# Nanobody mutations against an Actinomycetota PqqD family peptide modification chaperone

Target sequence: MTISADTVVGRADVVWRRTFDRVLVRVPGEGVVVELAGTAVALWDRVEQPCRFDDLCAELAGRHGADLGTVTADVAAAVGELTAGGVLDGG

Starting nanobody, numbered sequentially along the chain: QVQLQESGGGLVEAGGSLRLSCLGSGLISEIYLMGWFRQAPGKEREFVASIFWSVGATNYADSVKGRFTISRDNAKNTVYLQMSSLKPEDTAVYYCAGETYSQEWVWGQGTQVTVSS

The two are predicted to dock like this:
Amino acid sequence: MTISADTVVGRADVVWRRTFDRVLVRVPGEGVVVELAGTAVALWDRVEQPCRFDDLCAELAGRHGADLGTVTADVAAAVGELTAGGVLDGG
Amino acid sequence: QVQLQESGGGLVEAGGSLRLSCLGSGLISEIYLMGWFRQAPGKEREFVASIFWSVGATNYADSVKGRFTISRDNAKNTVYLQMSSLKPEDTAVYYCAGETYSQEWVWGQGTQVTVSS
């Protein structure tokens, strides 16, 4: 799975509710509620405003003191999954 | 190709617990979402629970919320369904399933769970 550096990542047009440490997202179709936790919440919070994929990765790596290559792989996997599942919009 | 193999089914008393396992093999990187479905005799197959493979976000059918827990172990390519407070109406063949990034579903062969009163 490869995502272009200039791909803009944002939230899909879904109903959601944020708690202290969780995000609950209603995915259309089945009334299904998906629960995001941990680093998925950090990702969700950051893309409140649409964000370039490369900027998203750099910011998360910097804030967590983590290797950019490792963070880029992890973020790519998360964005790919959440886009396939209708939670995020990646372009 | 992805292949899925369930295990852990069996006979259990009402109120009891079972843990189902689903082992994935082959091109597992194609799977973004893993889940469990069940089918009782004479009924349609129904969704039970799902989990995003990398992210770990979960979803449950209303009928099992609070009683069943889905989890995964990425290192072992395995998804689990911990079932507790089992009821006779949970009796069914339980199928492991995965959805690919191409929006295609892969199914296991199923494992029987029988809950006696």

All structures here, and every gain, loss or neutral effect, are computed estimates rather than measurements.

## Variant 1: F52Q and W53R

This pair of CDR2 mutations gives a poorer predicted binder than the starting design. The binder's F52 originally rests against target V34, E81, L82 and G85, while W53 only grazes E81. The variant cannot be placed reliably on the target. Losing a ring from a largely nonpolar patch is a plausible cause, but the two effects cannot be separated.

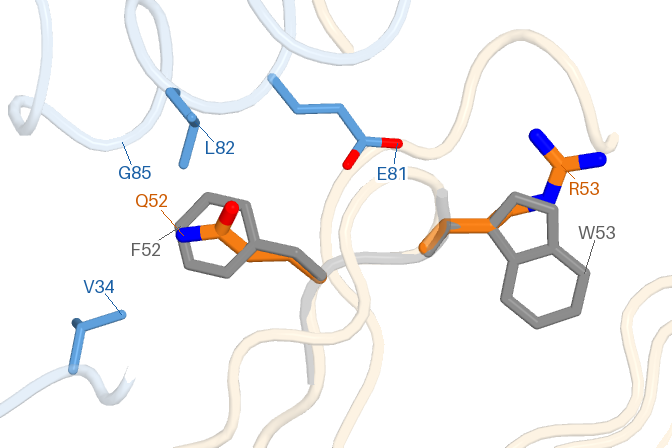
F52Q and W53R overlaid on the earlier pose near target V34, E81, L82 and G85, with old side chains gray, new ones orange and target residues blue. These views use one predicted model apiece and draw its polar contacts as dashes; the text counts only contacts that most of the models share.

## Variant 2: Y32F

Y32F, in CDR1, is predicted to weaken binding greatly. The binder's tyrosine lies against E81, A84 and G85 of a target helix. Phenylalanine lacks only the hydroxyl, yet the binding geometry becomes uncertain. The starting contacts include no hydrogen bond from that hydroxyl, so they do not explain the loss.

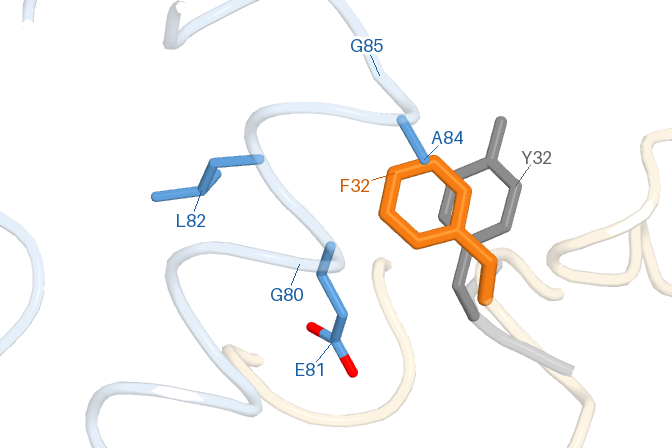
Y32F superimposed on the earlier pose beside target E81, A84 and G85.

## Variant 3: S54R

The predicted effect of S54R, in CDR2, is positive. Arginine gives up serine's side-chain hydrogen bond to target E81, keeps the backbone one and extends to target A77. A positive charge near the glutamate may help, although no salt bridge appears in this model. The binder's Y32 and N59 also gain hydrogen bonds to the target backbone, at A84 and V33 respectively. This variant becomes the working design.

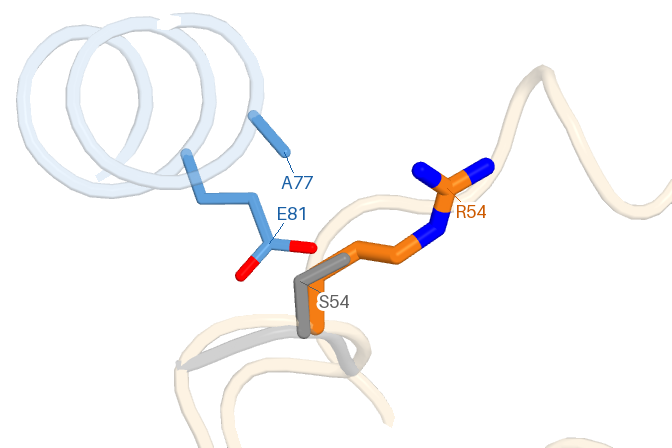
S54R beside target A77 and E81.

## Variant 4: F52K and T58H

Together, these CDR2 mutations are predicted to destabilize the complex severely. Lysine puts a charge where the binder's F52 meets target V34 and L82. Histidine replaces a threonine whose backbone hydrogen-bonds to that of E35, on a target strand. No dependable pose emerges, and either mutation could be responsible.

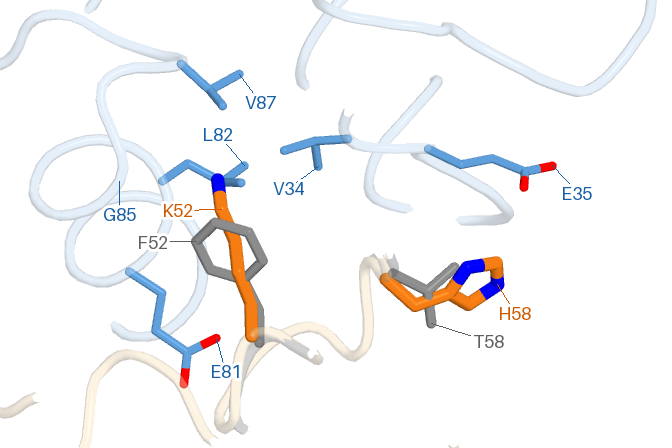
F52K and T58H overlaid on the earlier pose near target V34, E35, E81 and L82.

## Variant 5: A57T and N59D

This CDR2 variant is far inferior by the score. Beforehand, the binder's A57 only skims target V34, E35 and L36, while N59 contacts target V32 and V33 and hydrogen-bonds to the V33 backbone. Afterward, the placement is unreliable. Threonine adds a branch near the strand and aspartate adds a charge, and the pair cannot show which matters.

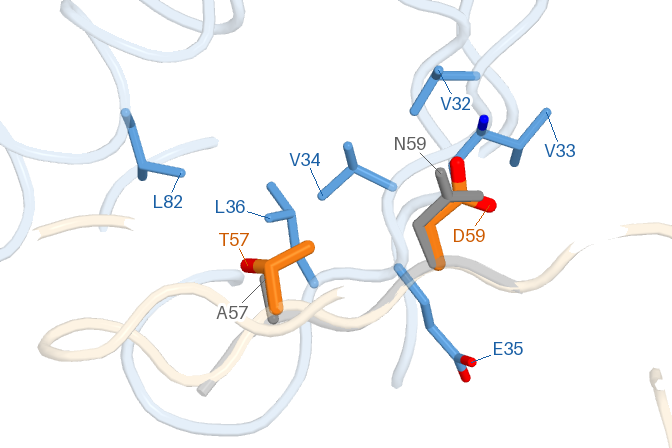
A57T and N59D set on the earlier pose along target V32 to L36.

## Variant 6: R54N

R54N is predicted to weaken binding. Asparagine keeps the contacts with target A77 and E81 and even adds a hydrogen bond to E81, while the binder's V55 loses contact with target L82. Both serine and asparagine make that extra bond and rank below arginine, suggesting that length or positive charge is worth more here.

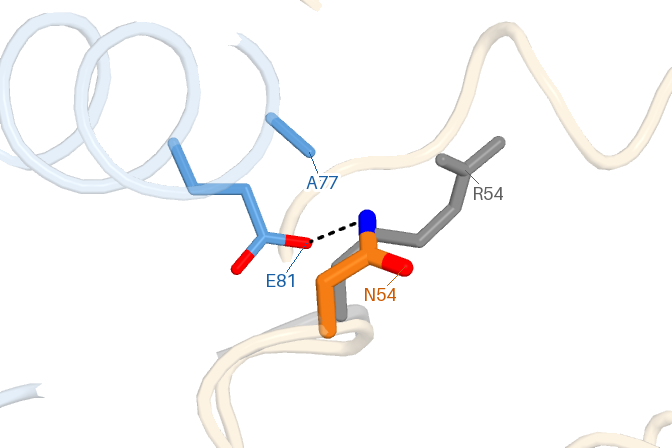
R54N next to target A77 and E81.

## Variant 7: V55I

V55I, in CDR2, leaves predicted binding essentially unchanged. Like valine, isoleucine sits against target A78 and L82 and hydrogen-bonds to E81 through its backbone, though it loses the close packing with E81. This nonpolar spot seems to accept the extra carbon without rewarding it. The working design keeps V55.

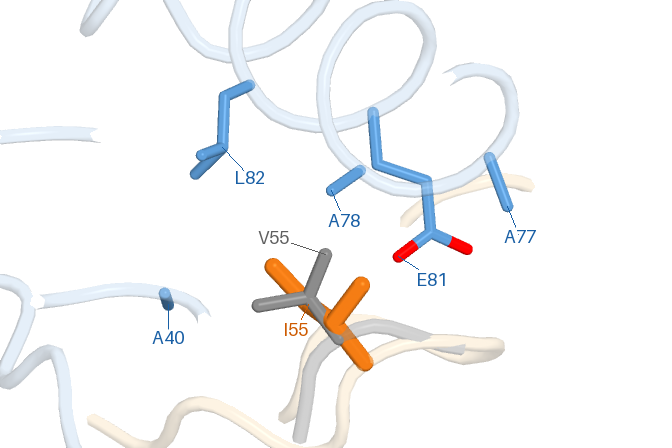
V55I among target A77, A78, E81 and L82.

## Variant 8: Y32H and N59M

Combining Y32H in CDR1 with N59M in CDR2 yields a poorer predicted binder. Histidine retains contact with target A84 but loses E81, G85 and the hydrogen bond to the A84 backbone. Methionine spreads across target V32, V33 and V34 but forfeits the hydrogen bond to V33. Elsewhere, the binder's R54 gains a salt bridge with target E81, and its Q103 loses a hydrogen bond to A84. The lost bonds may outweigh the gains, though neither mutation is isolated.

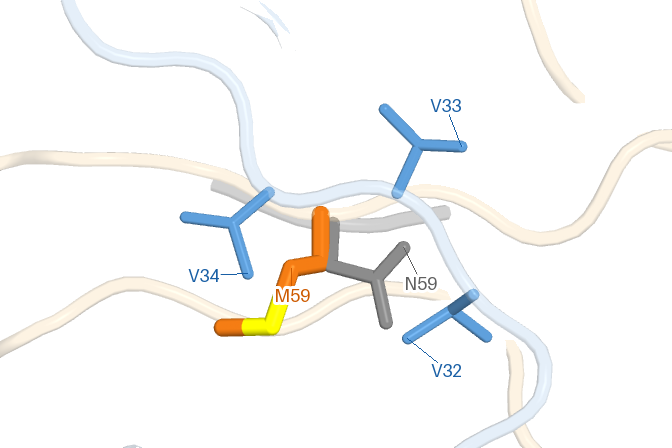
N59M beside target V32, V33 and V34.

## Variant 9: Y32N and N59S

The predicted effect of Y32N with N59S is strongly negative. Both binder side chains shrink, removing the ring that lies on the target helix and the amide beside target V33. Each original residue supplies a hydrogen bond to the target backbone, so two anchors may be lost at once. The pose is too uncertain to confirm this.

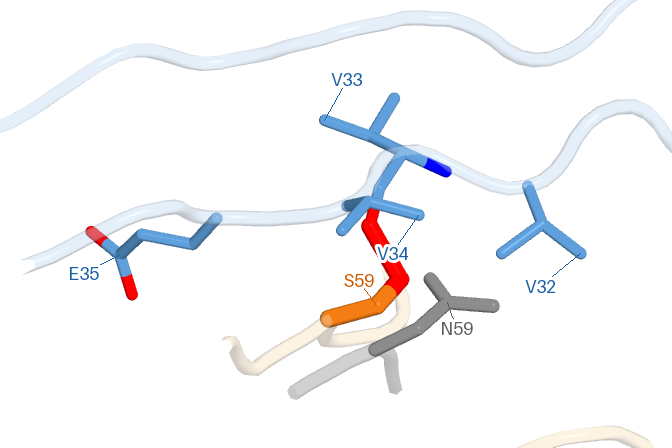
N59S near target V32, V33, V34 and E35.

## Variant 10: Y32F

Made now in the design carrying R54, Y32F is again inferior by the score. The phenyl ring preserves the contacts with target E81, A84 and G85, but the hydrogen bond to the A84 backbone disappears. That points to the hydroxyl as a useful part of the binder's Y32.

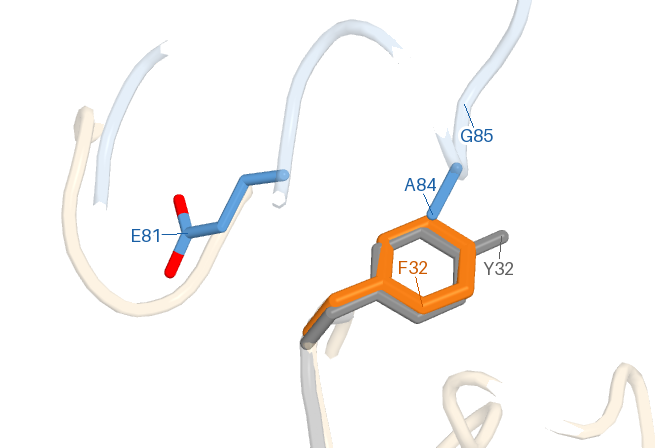
Y32F against target E81, A84 and G85.

## Variant 11: A57V

A57V is a much poorer predicted binder. The binder's alanine makes only glancing contact with the target strand from V34 to L36, and with valine the model settles on no trustworthy arrangement. Branching right next to the backbone may fit badly here, a feature valine shares with the threonine tried earlier.

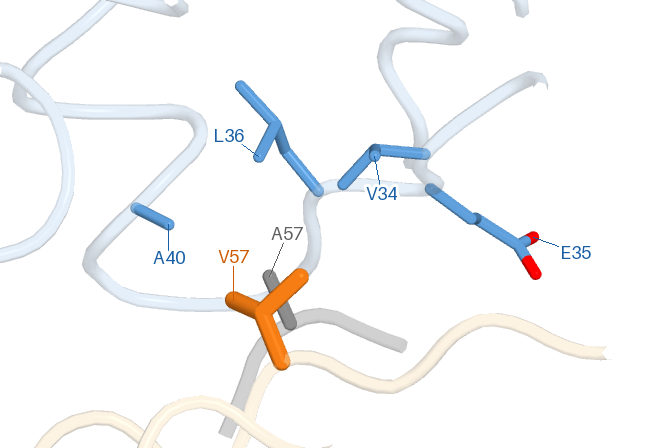
A57V near target V34, E35, L36 and A40.

## Variant 12: F52D

F52D is predicted to destabilize the complex sharply. It replaces the binder ring that covers target V34 and L82 with a short acid close to target E81, and the pose becomes unreliable. Lost nonpolar contact and charge repulsion are both plausible causes. The earlier variants with glutamine or lysine here also fit a need for a hydrophobic residue.

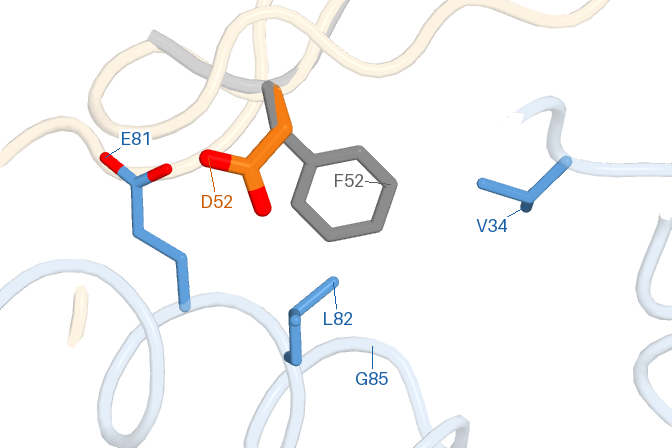
F52D overlaid on the earlier pose among target V34, E81, L82 and G85.

## Variant 13: E99K

E99K, in CDR3, is predicted to strengthen binding. The binder's glutamate has no consistent partner on the target, whereas lysine forms a salt bridge with E30 in a target loop. Reversing the charge probably turns an unhelpful acid into an additional attachment point. K99 joins R54 in the working design.

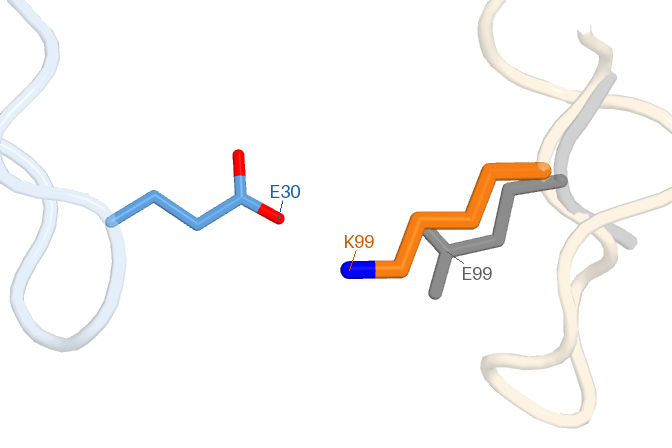
E99K beside target E30.

## Variant 14: V55I and A57L

This CDR2 pair is superior by the score. The binder's I55 contacts target A77, A78 and L82, giving up valine's packing with E81 but keeping the backbone hydrogen bond to it. L57 rests on target L36, which A57 also reaches in the design carrying K99.

The surrounding contacts shift too. The binder's R54 gains a salt bridge with target E81, while Y32 loses contact with E81, F52 loses G85, and T58 loses its backbone bond to E35. Larger nonpolar side chains may fill the space between the target's helix and strand better. V55I alone was neutral earlier, which hints at a role for leucine without establishing it. Both mutations enter the working design.

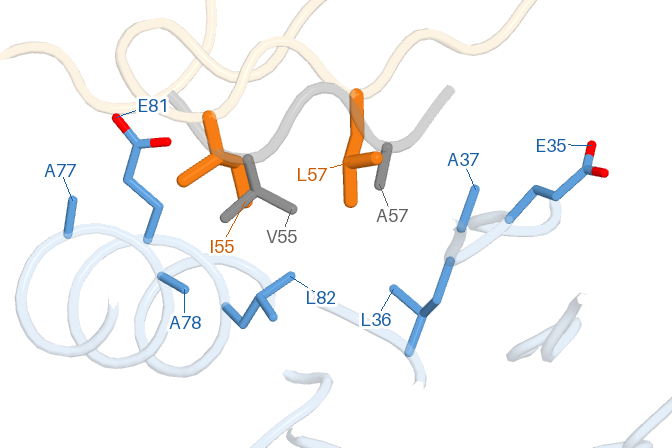
V55I and A57L near target L36, A77, A78, E81 and L82.

## Variant 15: L57V

The predicted effect of L57V is negative. Leucine's firm contact with target L36 gives way to a light touch along V34, E35 and L36, and the variant falls behind even though the binder's N59 regains contact with target V32. Valine is probably too short to reach L36 well.

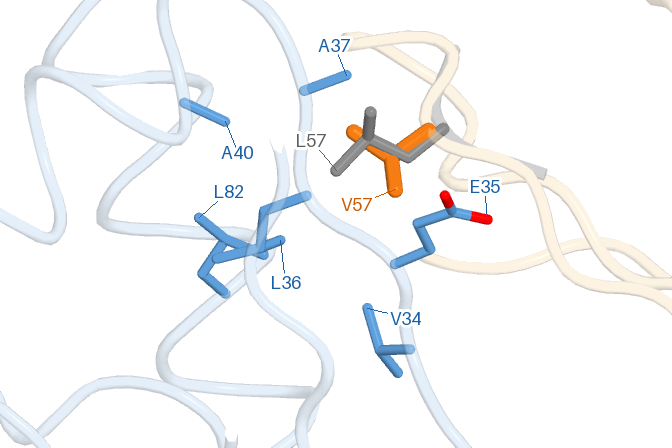
L57V beside target V34, E35 and L36.

## Variant 16: N59D

On its own, N59D is predicted to weaken binding drastically. The binder's N59 now only brushes target V33, V34 and E35, yet aspartate leaves the complex without a reliable pose. Since the two side chains are similar in size, the likely cost is a negative charge near target E35 and the nonpolar valines.

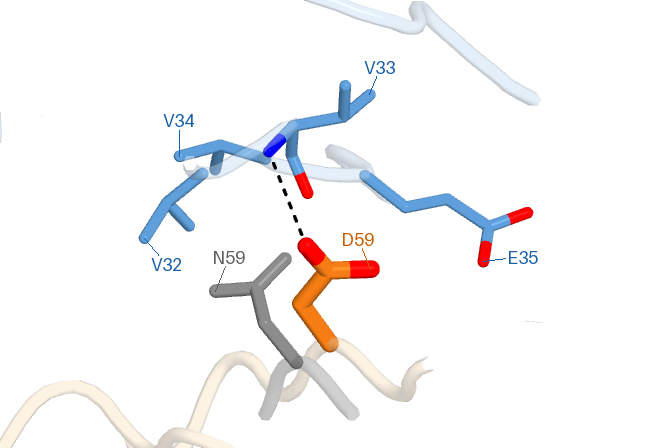
N59D along target V32, V33, V34 and E35.

## Variant 17: L57A

Restoring alanine while keeping I55 makes a poorer predicted binder. The firm contact with target L36 fades. Three binder contacts return, F52 with target G85, T58 with the E35 backbone and N59 with V32, but they do not compensate. This reversal isolates leucine's contribution and suggests that its fit against L36 is worth more than the contacts it displaces.

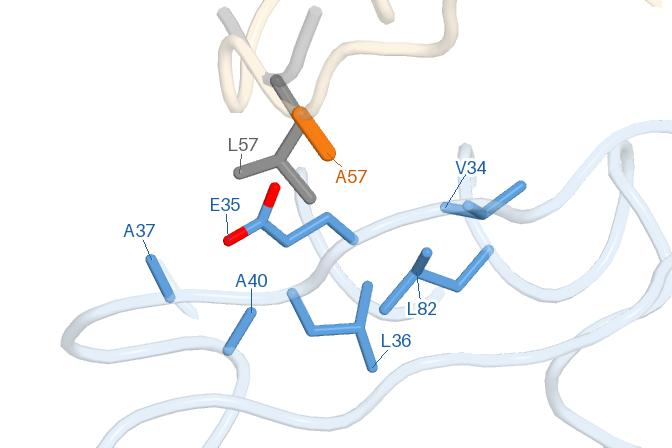
L57A beside target V34, E35 and L36.

## What the predictions favor for this target

The best design overall is variant 14, which carries S54R, V55I, A57L and E99K. It is a far better predicted binder than the starting nanobody, and its interface is modelled with confidence.

Final sequence: QVQLQESGGGLVEAGGSLRLSCLGSGLISEIYLMGWFRQAPGKEREFVASIFWRIGLTNYADSVKGRFTISRDNAKNTVYLQMSSLKPEDTAVYYCAGKTYSQEWVWGQGTQVTVSS

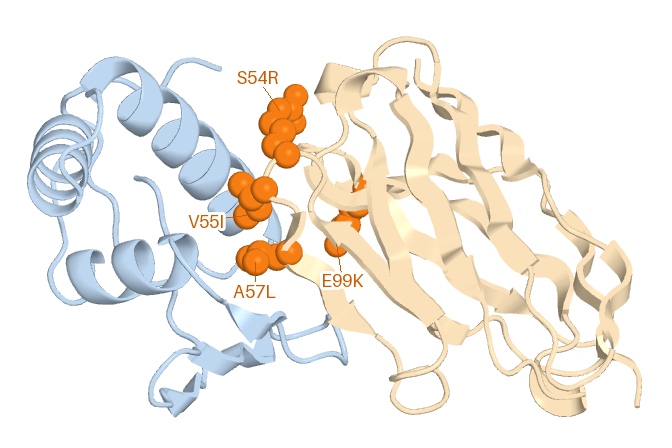
The whole final complex, with the target pale blue, the binder pale orange and the side chains that differ from the start as orange spheres.

The predictions favor a hydrophobic core facing the target's helix and strand. On the binder, that means phenylalanine at 52 against target E81 and L82, isoleucine or valine at 55 against A78 and L82, and leucine at 57 reaching L36.

Around this core, they favor positive side chains facing the target's acids, with binder R54 at E81 and K99 at E30. Position 32 does best as tyrosine, with its ring on target A84 and G85 and its hydroxyl available to the A84 backbone. The binder's Y101 and Q103 also meet A84, and framework F47 contacts target V32, but these positions remain untested.

The substitutions to avoid are polar or charged residues at binder position 52, loss of the tyrosine hydroxyl at 32, short or beta-branched side chains at 57, and acids at 59 or 99. Neutral asparagine remains the best-supported choice at 59, even though it makes little contact in the final model.